# Side-chain replacements in a nanobody against a Cro/CI family regulator

The starting design was a 126-residue nanobody (VHH), modelled against a mostly helical surface of a Cro/CI family transcriptional regulator from Gammaproteobacteria. All structures and outcomes described here were predicted by computation, and none was measured.

Target sequence: MHTLLTRFGTKSAIAAALGITPEGVSNAFRRGKVPSTWVAKLKQQGLSQSELAELPLTDEGRAIVSAFTGQL

Starting nanobody: QVQLVESGGGLVQPGGSLRLSCAASGFTSEEYRSYDLGWFRQAPGQGLEAVAAISGDGRMTNYADSVKGRFTISRDNSKNTLYLQMNSLRAEDTAVYYCAALAYYYDPSRPPKLYWGQGTLVTVSS

Computed backbone of the complex, before any changes:
């Protein structure tokens, strides 16, 4: 979760950049897990594969990062 | 609305081959060409694994180490269809296989959306 705050500054900035609710961001921080639905959104915001791989992803999120954020 | 429908799964002996298809509908051919596509699988009691991915223009492919040299991903943008040719199948390839599309919107203010198919079962057994 630290990578997200470093990149975006605040939880509100994350919500705005990703087009998700503030409650959705708060839930992810409370759980300490990045939802798999965020991976595509974070890729669009310019996170590299190495930045995405460092996130505390779900199993689904890790699979998506492997498939869609590496060199294809 | 976007739909992805897998087909081609079934029961096959070790060393055999199958070809999976994923027919896509609910978008234009221009939209489809921009989407990144992939095959994923989930074996019983295991997490979801990325199998192969292919870029919109078809120029870049990526494979899991476990399938390299045996599986080939391809796409036919004129038919809005994704394929997975699976050769030299092994028991450990047994899983439900899913296709997925990472859909980019023309409007850059909209985040891309991930679409999933329903899955097709591949069983590799004697």
């Amino acid at each position: 979760m630290h990578t997200l705050l470093t990149r975006f500054g605040t939880k509100s900035a994350i919500a705005a950049a990703l087009g998700i609710t503030p409650e959705g961001v708060s839930n992810a921080f409370r759980r300490g897990k990045v939802p798999s639905t965020w991976v595509a959104k974070l890729k669009q915001q310019g996170l590299s594969q190495s930045e995405l791989a460092e996130l505390p992803l779900t199993d689904e999120g890790r699979a998506i990062v492997s498939a869609f954020t590496g060199q294809l | 609305q976007v739909q992805l429908v897998e087909s081609g799964g079934g029961l096959v002996q070790p060393g055999g081959s199958l070809r999976l298809s994923c027919a896509a509908s609910g978008f234009t051919s221009e939209e489809y060409r921009s989407y990144d596509l992939g095959w994923f699988r989930q074996a019983p009691g295991q997490g979801l694994e990325a199998v192969a991915a292919i870029s919109g223009d078809g120029r870049m492919t990526n494979y899991a180490d476990s399938v390299k040299g045996r599986f080939t991903i391809s796409r036919d943008n004129s038919k809005n269809t994704l394929y997975l040719q699976m050769n030299s199948l092994r028991a450990e390839d047994t899983a439900v296989y899913y296709c997925a599309a990472l859909a980019y919107y023309y409007d850059p203010s909209r985040p891309p959306k991930l679409y999933w198919g329903q899955g097709t079962l591949v069983t590799v057994s004697s």

Residues are numbered sequentially along each chain, without an antibody numbering scheme. The binder's framework residues Phe40, Leu48, Ala50 and Trp116 covered a patch formed by target Glu60, Ala63, Ile64, Ala67 and Phe68. All three CDR loops met at target Phe68, through binder Asp36, Ala53 and Leu102. CDR3 also reached target Ala40, Lys41, Lys43 and Gln44. Each step made replacements in the best binder so far, called the parent, and was compared with it.

## Step 1: Phe for Leu37, Gly for Leu114

Phenylalanine was put in place of Leu37, which grazed target Phe68 from CDR1, and glycine in place of Leu114, which rested on target Ile64 from CDR3. Predicted affinity fell, and the parent was kept. The variant could not be placed reliably. Crowding in CDR1 or the loss of a nonpolar contact in CDR3 may have been responsible.

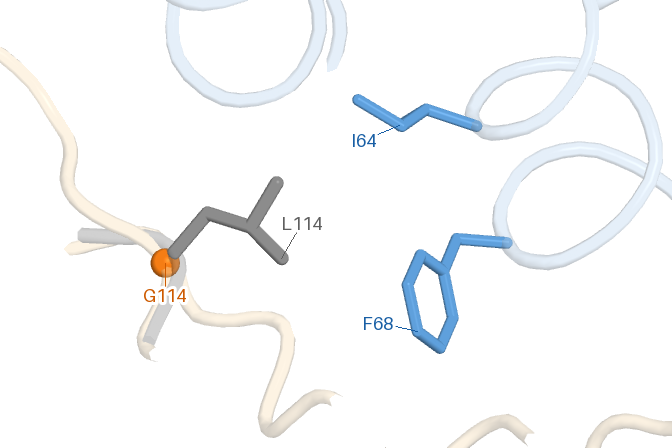
Glycine in place of Leu114, overlaid on the parent's pose near target Ile64 and Phe68, with the old side chain gray, the new residue orange and target residues blue. Dashes in these pictures mark polar contacts in a single prediction; the description keeps to bonds found in a majority of the models.

## Step 2: Asn for Leu37

Asparagine went in place of Leu37, at the edge of target Phe68. The replacement was computed to be about neutral and was not adopted. Asn37 made the same marginal contact. Elsewhere, the salt bridge from binder Asp36 to target Lys43 and some packing were lost, with no evident net cost.

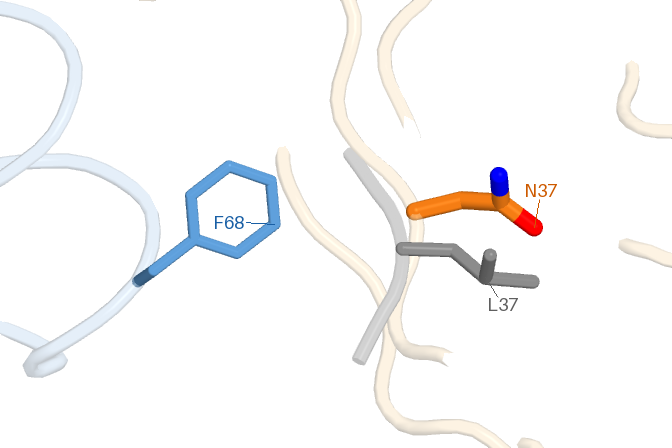
Asparagine in place of Leu37, beside target Phe68.

## Step 3: Glu for Asp36, Ile for Leu114

This step put glutamate in place of Asp36 in CDR1, which paired with target Lys43 and lay against Phe68, and isoleucine in place of Leu114, which contacted target Ile64. Predicted affinity rose, and the variant became the parent. Glu36 kept both contacts, while Ile114 reached target Ala40 as well as Ile64. The extra nonpolar packing may have helped, but neither replacement was tested alone.

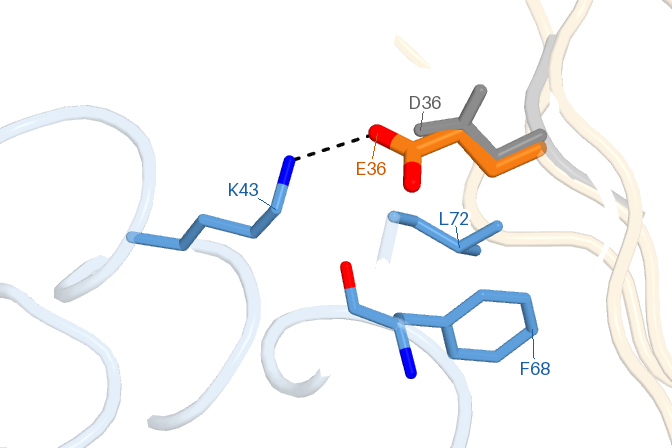
Glutamate in place of Asp36, with target Lys43, Phe68 and Leu72.

## Step 4: Ser for Gly38, Ile for Leu102

Serine was introduced in place of Gly38, a CDR1 residue just within reach of target Phe68, and isoleucine in place of Leu102, which lay against target Ala40 and Phe68. The pair was computed to be strongly unfavorable and was dropped. No dependable binding mode emerged. Either an added side chain or branching nearer the backbone could have disturbed the fit around the target's aromatic ring.

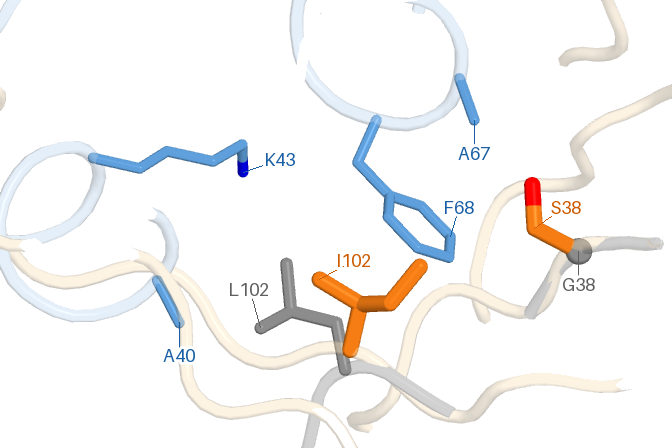
Isoleucine in place of Leu102 and serine in place of Gly38, overlaid on the parent's pose near target Ala40 and Phe68.

## Step 5: Ala for Glu36, Thr for Asn62

Alanine went in place of Glu36, the partner of target Lys43 and Phe68, and threonine in place of Asn62, which met target Gln71 and Leu72 from CDR2. Predicted affinity fell sharply, so the parent stood. The complex was too uncertain to show new contacts. Removing an acid near a lysine is a plausible cause, although Thr62 may have contributed.

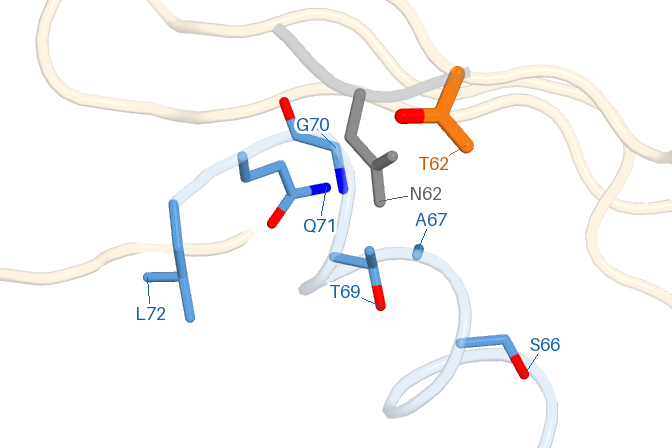
Threonine in place of Asn62, near target Ala67, Gln71 and Leu72.

## Step 6: Met for Glu36, Asp for Tyr104, Met for Pro112

The variant carried methionine in place of Glu36, aspartate in place of Tyr104 and methionine in place of Pro112. The first two original residues had made polar contacts with target Lys43, and the CDR3 proline had sat against target Ala40, Lys41 and Gln44. The set was computed to be highly unfavorable and was discarded. With no reliable structure, the loss of the compact, rigid proline was only one of several possible causes.

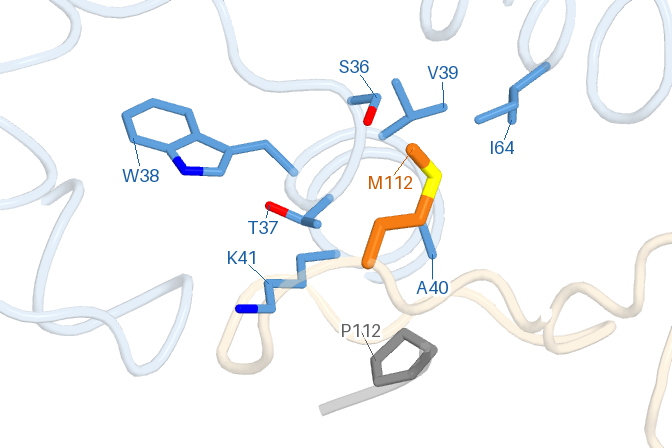
Methionine in place of Pro112, overlaid on the parent's pose near target Ala40, Lys41 and Ile64.

## Step 7: Asp for Leu102, Gly for Pro112, Leu for Ile114

CDR3 received aspartate in place of Leu102, glycine in place of Pro112 and leucine in place of Ile114. All three original residues had touched target Ala40, among other neighbors. A large fall in predicted affinity left the parent unchanged. The binder's position was unresolved, but a charge beside target Phe68 and a more flexible loop could each have been costly.

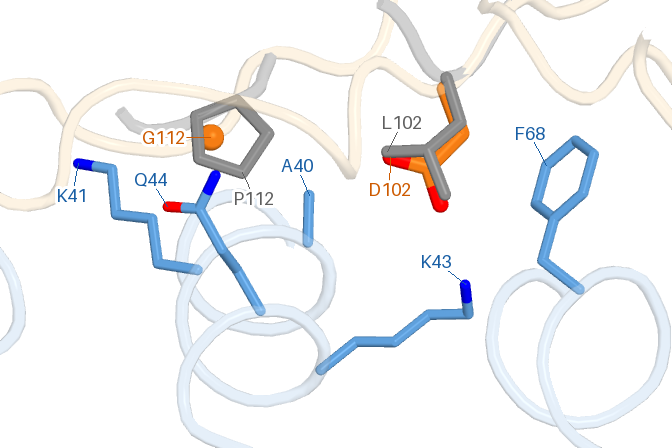
Aspartate in place of Leu102 and glycine in place of Pro112, overlaid on the parent's pose near target Ala40, Gln44 and Phe68.

## Step 8: Ile for Leu37, Trp for Ala53, Gln for Pro112

Isoleucine went in place of Leu37, near target Phe68, and tryptophan in place of Ala53, which lay against target Ala67 and Phe68 from CDR2. Glutamine went in place of Pro112, beside target Ala40, Lys41 and Gln44. Together they were computed to be very unfavorable, and none was kept. No trustworthy complex was obtained. Tryptophan may have been too large for the space alanine occupied, though the other replacements could share the blame.

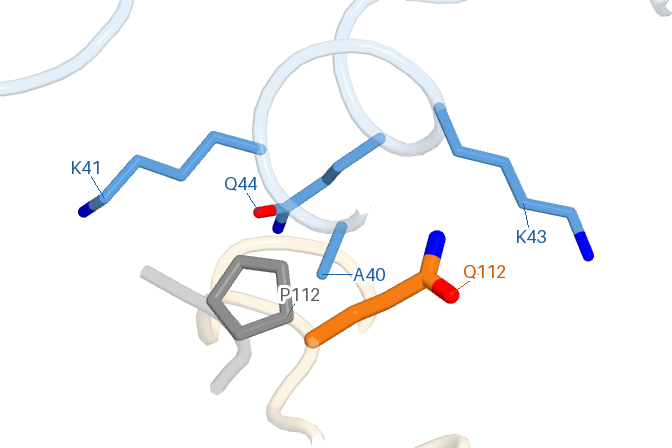
Glutamine in place of Pro112, with target Ala40, Lys41, Lys43 and Gln44.

## Step 9: Asn for Pro111

Asparagine was tried in place of Pro111, a CDR3 residue resting on target Lys41. Predicted affinity fell, and the proline stayed. Asn111 only brushed target Leu18 and Lys41, which suggests that it gave up packing without gaining a compensating interaction.

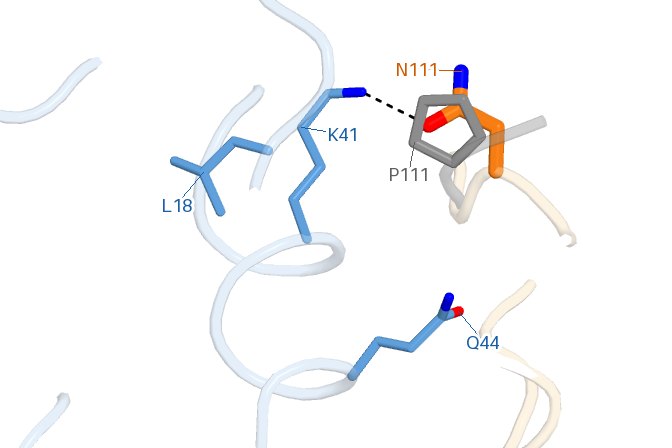
Asparagine in place of Pro111, with target Leu18, Lys41 and Gln44.

## Step 10: Asp for Pro111

Aspartate was tried in place of Pro111, at the same contact with target Lys41. Predicted affinity was essentially unchanged, and the parent was retained. Asp111 formed a salt bridge with that lysine. Because aspartate and asparagine are similar in size, the charge probably made up for the lost proline contact.

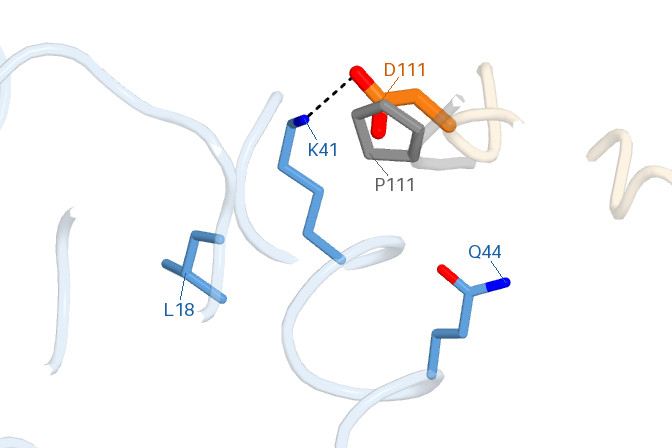
Aspartate in place of Pro111, with target Leu18, Lys41 and Gln44.

## Step 11: Phe for Tyr104, Asp for Pro111, Leu for Ile114

Phenylalanine went in place of Tyr104, which hydrogen-bonded to target Lys43. With it came aspartate in place of Pro111, on target Lys41, and leucine in place of Ile114, on target Ala40 and Ile64. The combination was computed to be favorable and became the parent.

Phe104 lay against target Ala40, Lys43 and Phe68, Asp111 paired with target Lys41, and Leu114 made only glancing contacts. Binder Ala100 now reached target Phe68, and binder Tyr105 gained packing and a backbone hydrogen bond with target Gln44. The losses included the salt bridge from binder Glu36 to target Lys43. Removing the tyrosine hydroxyl may have let the ring settle onto nonpolar surface, although this step did not isolate that effect.

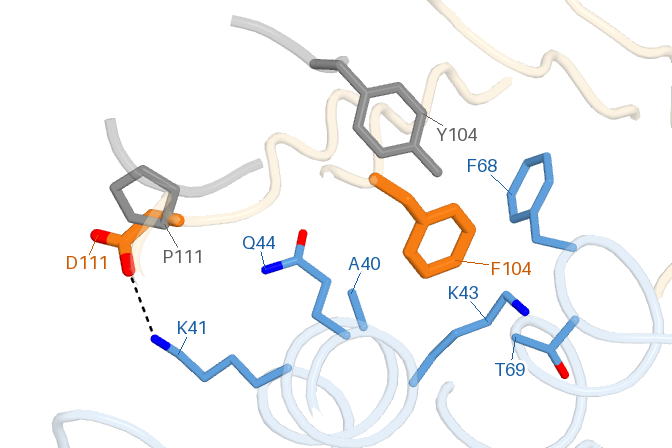
Phenylalanine in place of Tyr104 and aspartate in place of Pro111, with the earlier binder overlaid on the new pose near target Ala40, Lys41, Lys43 and Phe68.

## Step 12: Met for Phe104, His for Pro108, Leu for Arg110

Methionine was put in place of Phe104, which spanned target Ala40, Lys43 and Phe68. Histidine in place of Pro108 and leucine in place of Arg110 altered two CDR3 neighbors of target Gln44. Predicted affinity fell steeply, and the variant was set aside. His108 and Leu110 preserved their contacts, but Met104 exchanged target Phe68 for Gln44, and binder Tyr105 lost its packing there. Losing the contact between aromatic rings may have mattered, as may changes in loop rigidity or charge.

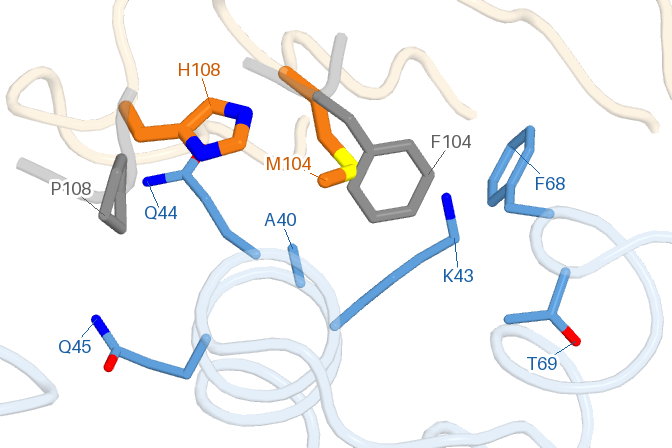
Methionine in place of Phe104 and histidine in place of Pro108, with target Ala40, Lys43, Gln44 and Phe68.

## Step 13: Asn for Leu102, Pro for Asp111

Asparagine went in place of Leu102, which contacted target Phe68, and proline in place of Asp111, which paired with target Lys41. The result was computed to be strongly unfavorable and was not carried forward. The model gave no reliable placement. Proline and aspartate had been about equivalent in step 10, so the polar Asn102 was the likelier cause.

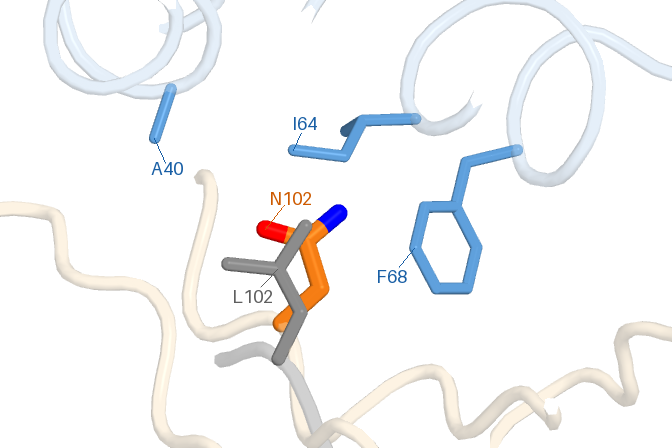
Asparagine in place of Leu102, with target Ala40, Ile64 and Phe68.

## Step 14: Ile for Glu36

Isoleucine was put in place of Glu36, which in this parent touched target Phe68 without forming a salt bridge. This one replacement brought a large fall in predicted affinity, and glutamate was retained. No clear binding mode remained, and the parent's contacts did not explain the loss. The site may prefer an acid or tolerate branching near the backbone poorly.

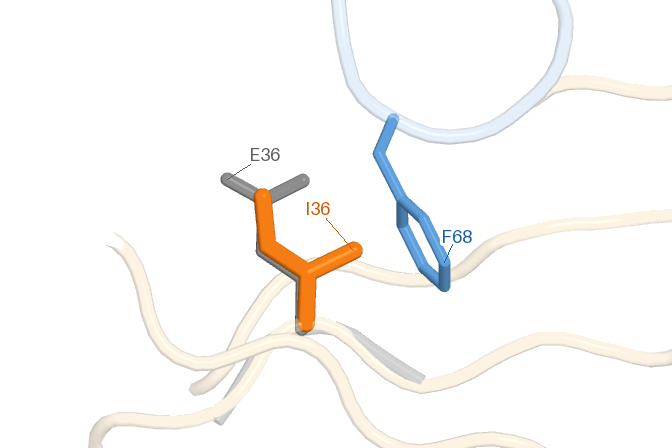
Isoleucine in place of Glu36, overlaid on the parent's pose beside target Phe68.

## Step 15: Asn for Phe104

Asparagine went in place of Phe104, the ring lying on target Ala40, Lys43 and Phe68. The replacement was computed to be unfavorable, so the ring stayed. Asn104 hydrogen-bonded to target Lys43, and binder Glu36 regained its salt bridge, but neither Asn104 nor binder Ala100 packed against target Phe68. Nonpolar coverage appeared to be worth more here than the recovered polar bonds.

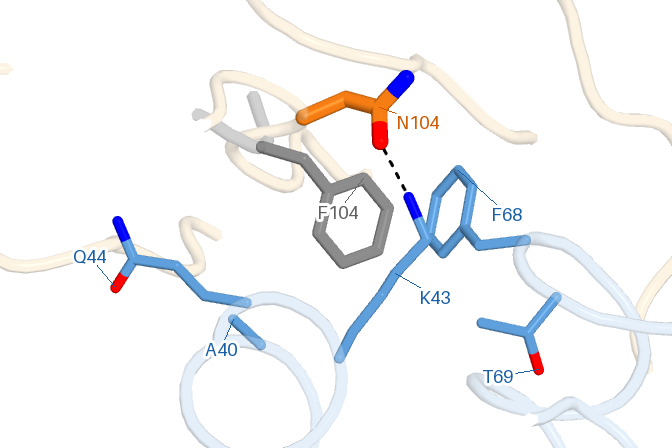
Asparagine in place of Phe104, with target Ala40, Lys43 and Phe68.

## Step 16: Glu for Ala53, Thr for Leu102

The variant had glutamate in place of Ala53, which met target Ala67 and Phe68, and threonine in place of Leu102, which met the same ring. Predicted affinity fell far below that of the parent, which was kept. The complex could not be modelled with confidence. Both replacements brought polar groups to a nonpolar patch, so either could have disrupted it.

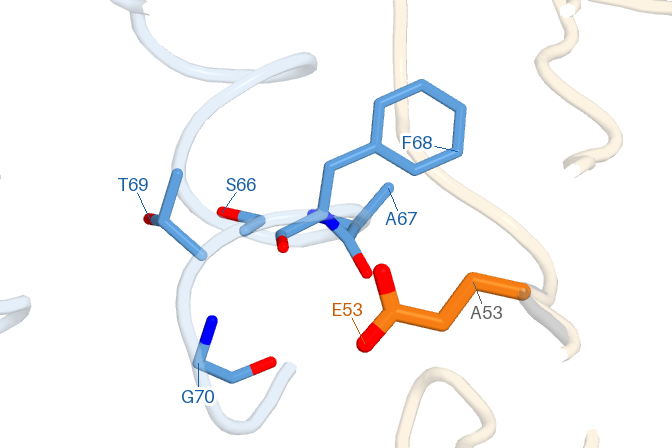
Glutamate in place of Ala53, overlaid on the parent's pose near target Ser66, Ala67 and Phe68.

## Step 17: Asp for Glu36

Aspartate, the starting residue, was put in place of Glu36 beside target Phe68. Predicted affinity rose, making this variant the parent. Asp36 still touched the ring and formed no salt bridge, while binder Asn62 and Tyr105 lost some packing. These contacts did not account for the gain, though the shorter acid may have fitted the altered interface more easily.

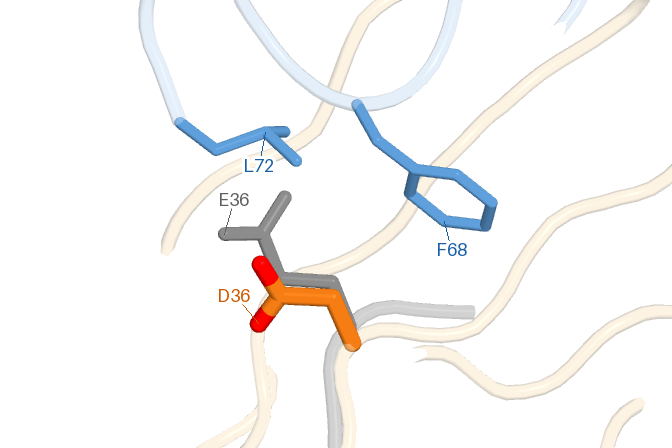
Aspartate in place of Glu36, with target Phe68 and Leu72.

## Step 18: Asn for Met60, Arg for Leu102

Asparagine went in place of Met60, which rested on target Leu72 from CDR2, and arginine in place of Leu102, on target Phe68. The pair was computed to be highly unfavorable and was rejected. No dependable structure resulted. A long, charged side chain probably suited the aromatic contact poorly, but the loss of methionine could also have counted.

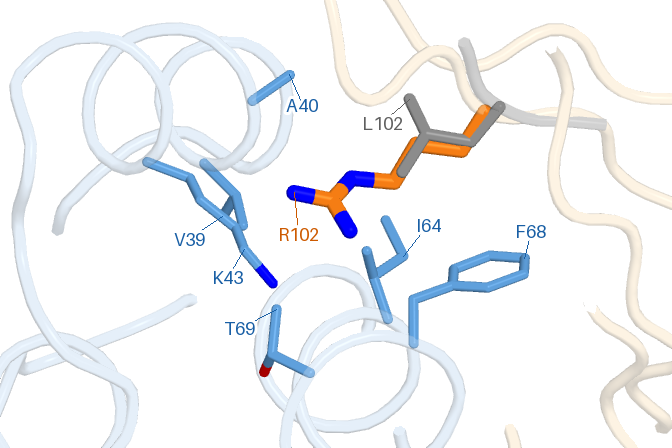
Arginine in place of Leu102, with target Ala40, Lys43, Ile64 and Phe68.

## The highest-ranked design

The variant from step 17 ranked best, with predicted affinity far above the start and a confidently modelled interface. It differed from the start only by phenylalanine in place of Tyr104 and aspartate in place of Pro111.

Final nanobody: QVQLVESGGGLVQPGGSLRLSCAASGFTSEEYRSYDLGWFRQAPGQGLEAVAAISGDGRMTNYADSVKGRFTISRDNSKNTLYLQMNSLRAEDTAVYYCAALAFYYDPSRDPKLYWGQGTLVTVSS

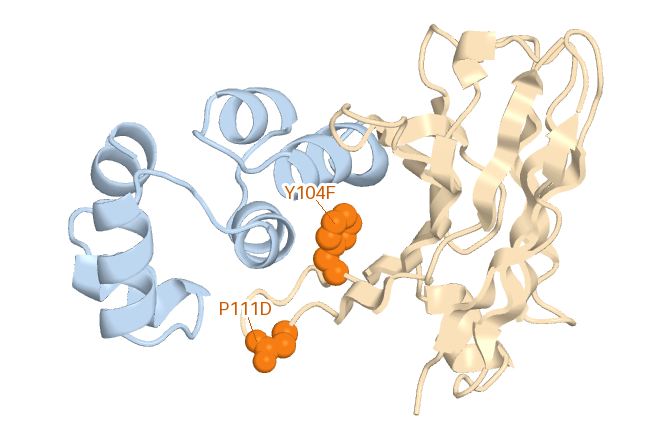
The whole final complex, with the target pale blue, the binder pale orange, and binder Phe104 and Asp111 as orange spheres.

## What the target wants from a binder

The predictions favored close, largely nonpolar packing around target Phe68, supplied by binder Phe40, Ala53, Ala100, Leu102 and Phe104. At binder position 104, phenylalanine outranked a hydrogen-bonding asparagine. Binder Leu48, Ala50 and Trp116 extended the interface over target Glu60, Ala63, Ile64 and Ala67, although these framework residues were never varied.

The predictions also favored an acid at binder position 36, preferably aspartate in the final setting, even without a salt bridge. Opposite target Lys41, aspartate or proline served at binder position 111, whereas asparagine did less well. Target Gln44 was held by backbone hydrogen bonds and by binder Pro108 and Pro112, and both leucine and isoleucine were accommodated at binder position 114.

The replacements to avoid were chiefly those that crowded target Phe68 or made its nonpolar neighbors polar. Every variant that altered binder Ala53, Leu102 or Pro112 had much lower predicted affinity. Those replacements always came with others, so the case for keeping a small residue, a leucine and a proline at these positions remains an inference.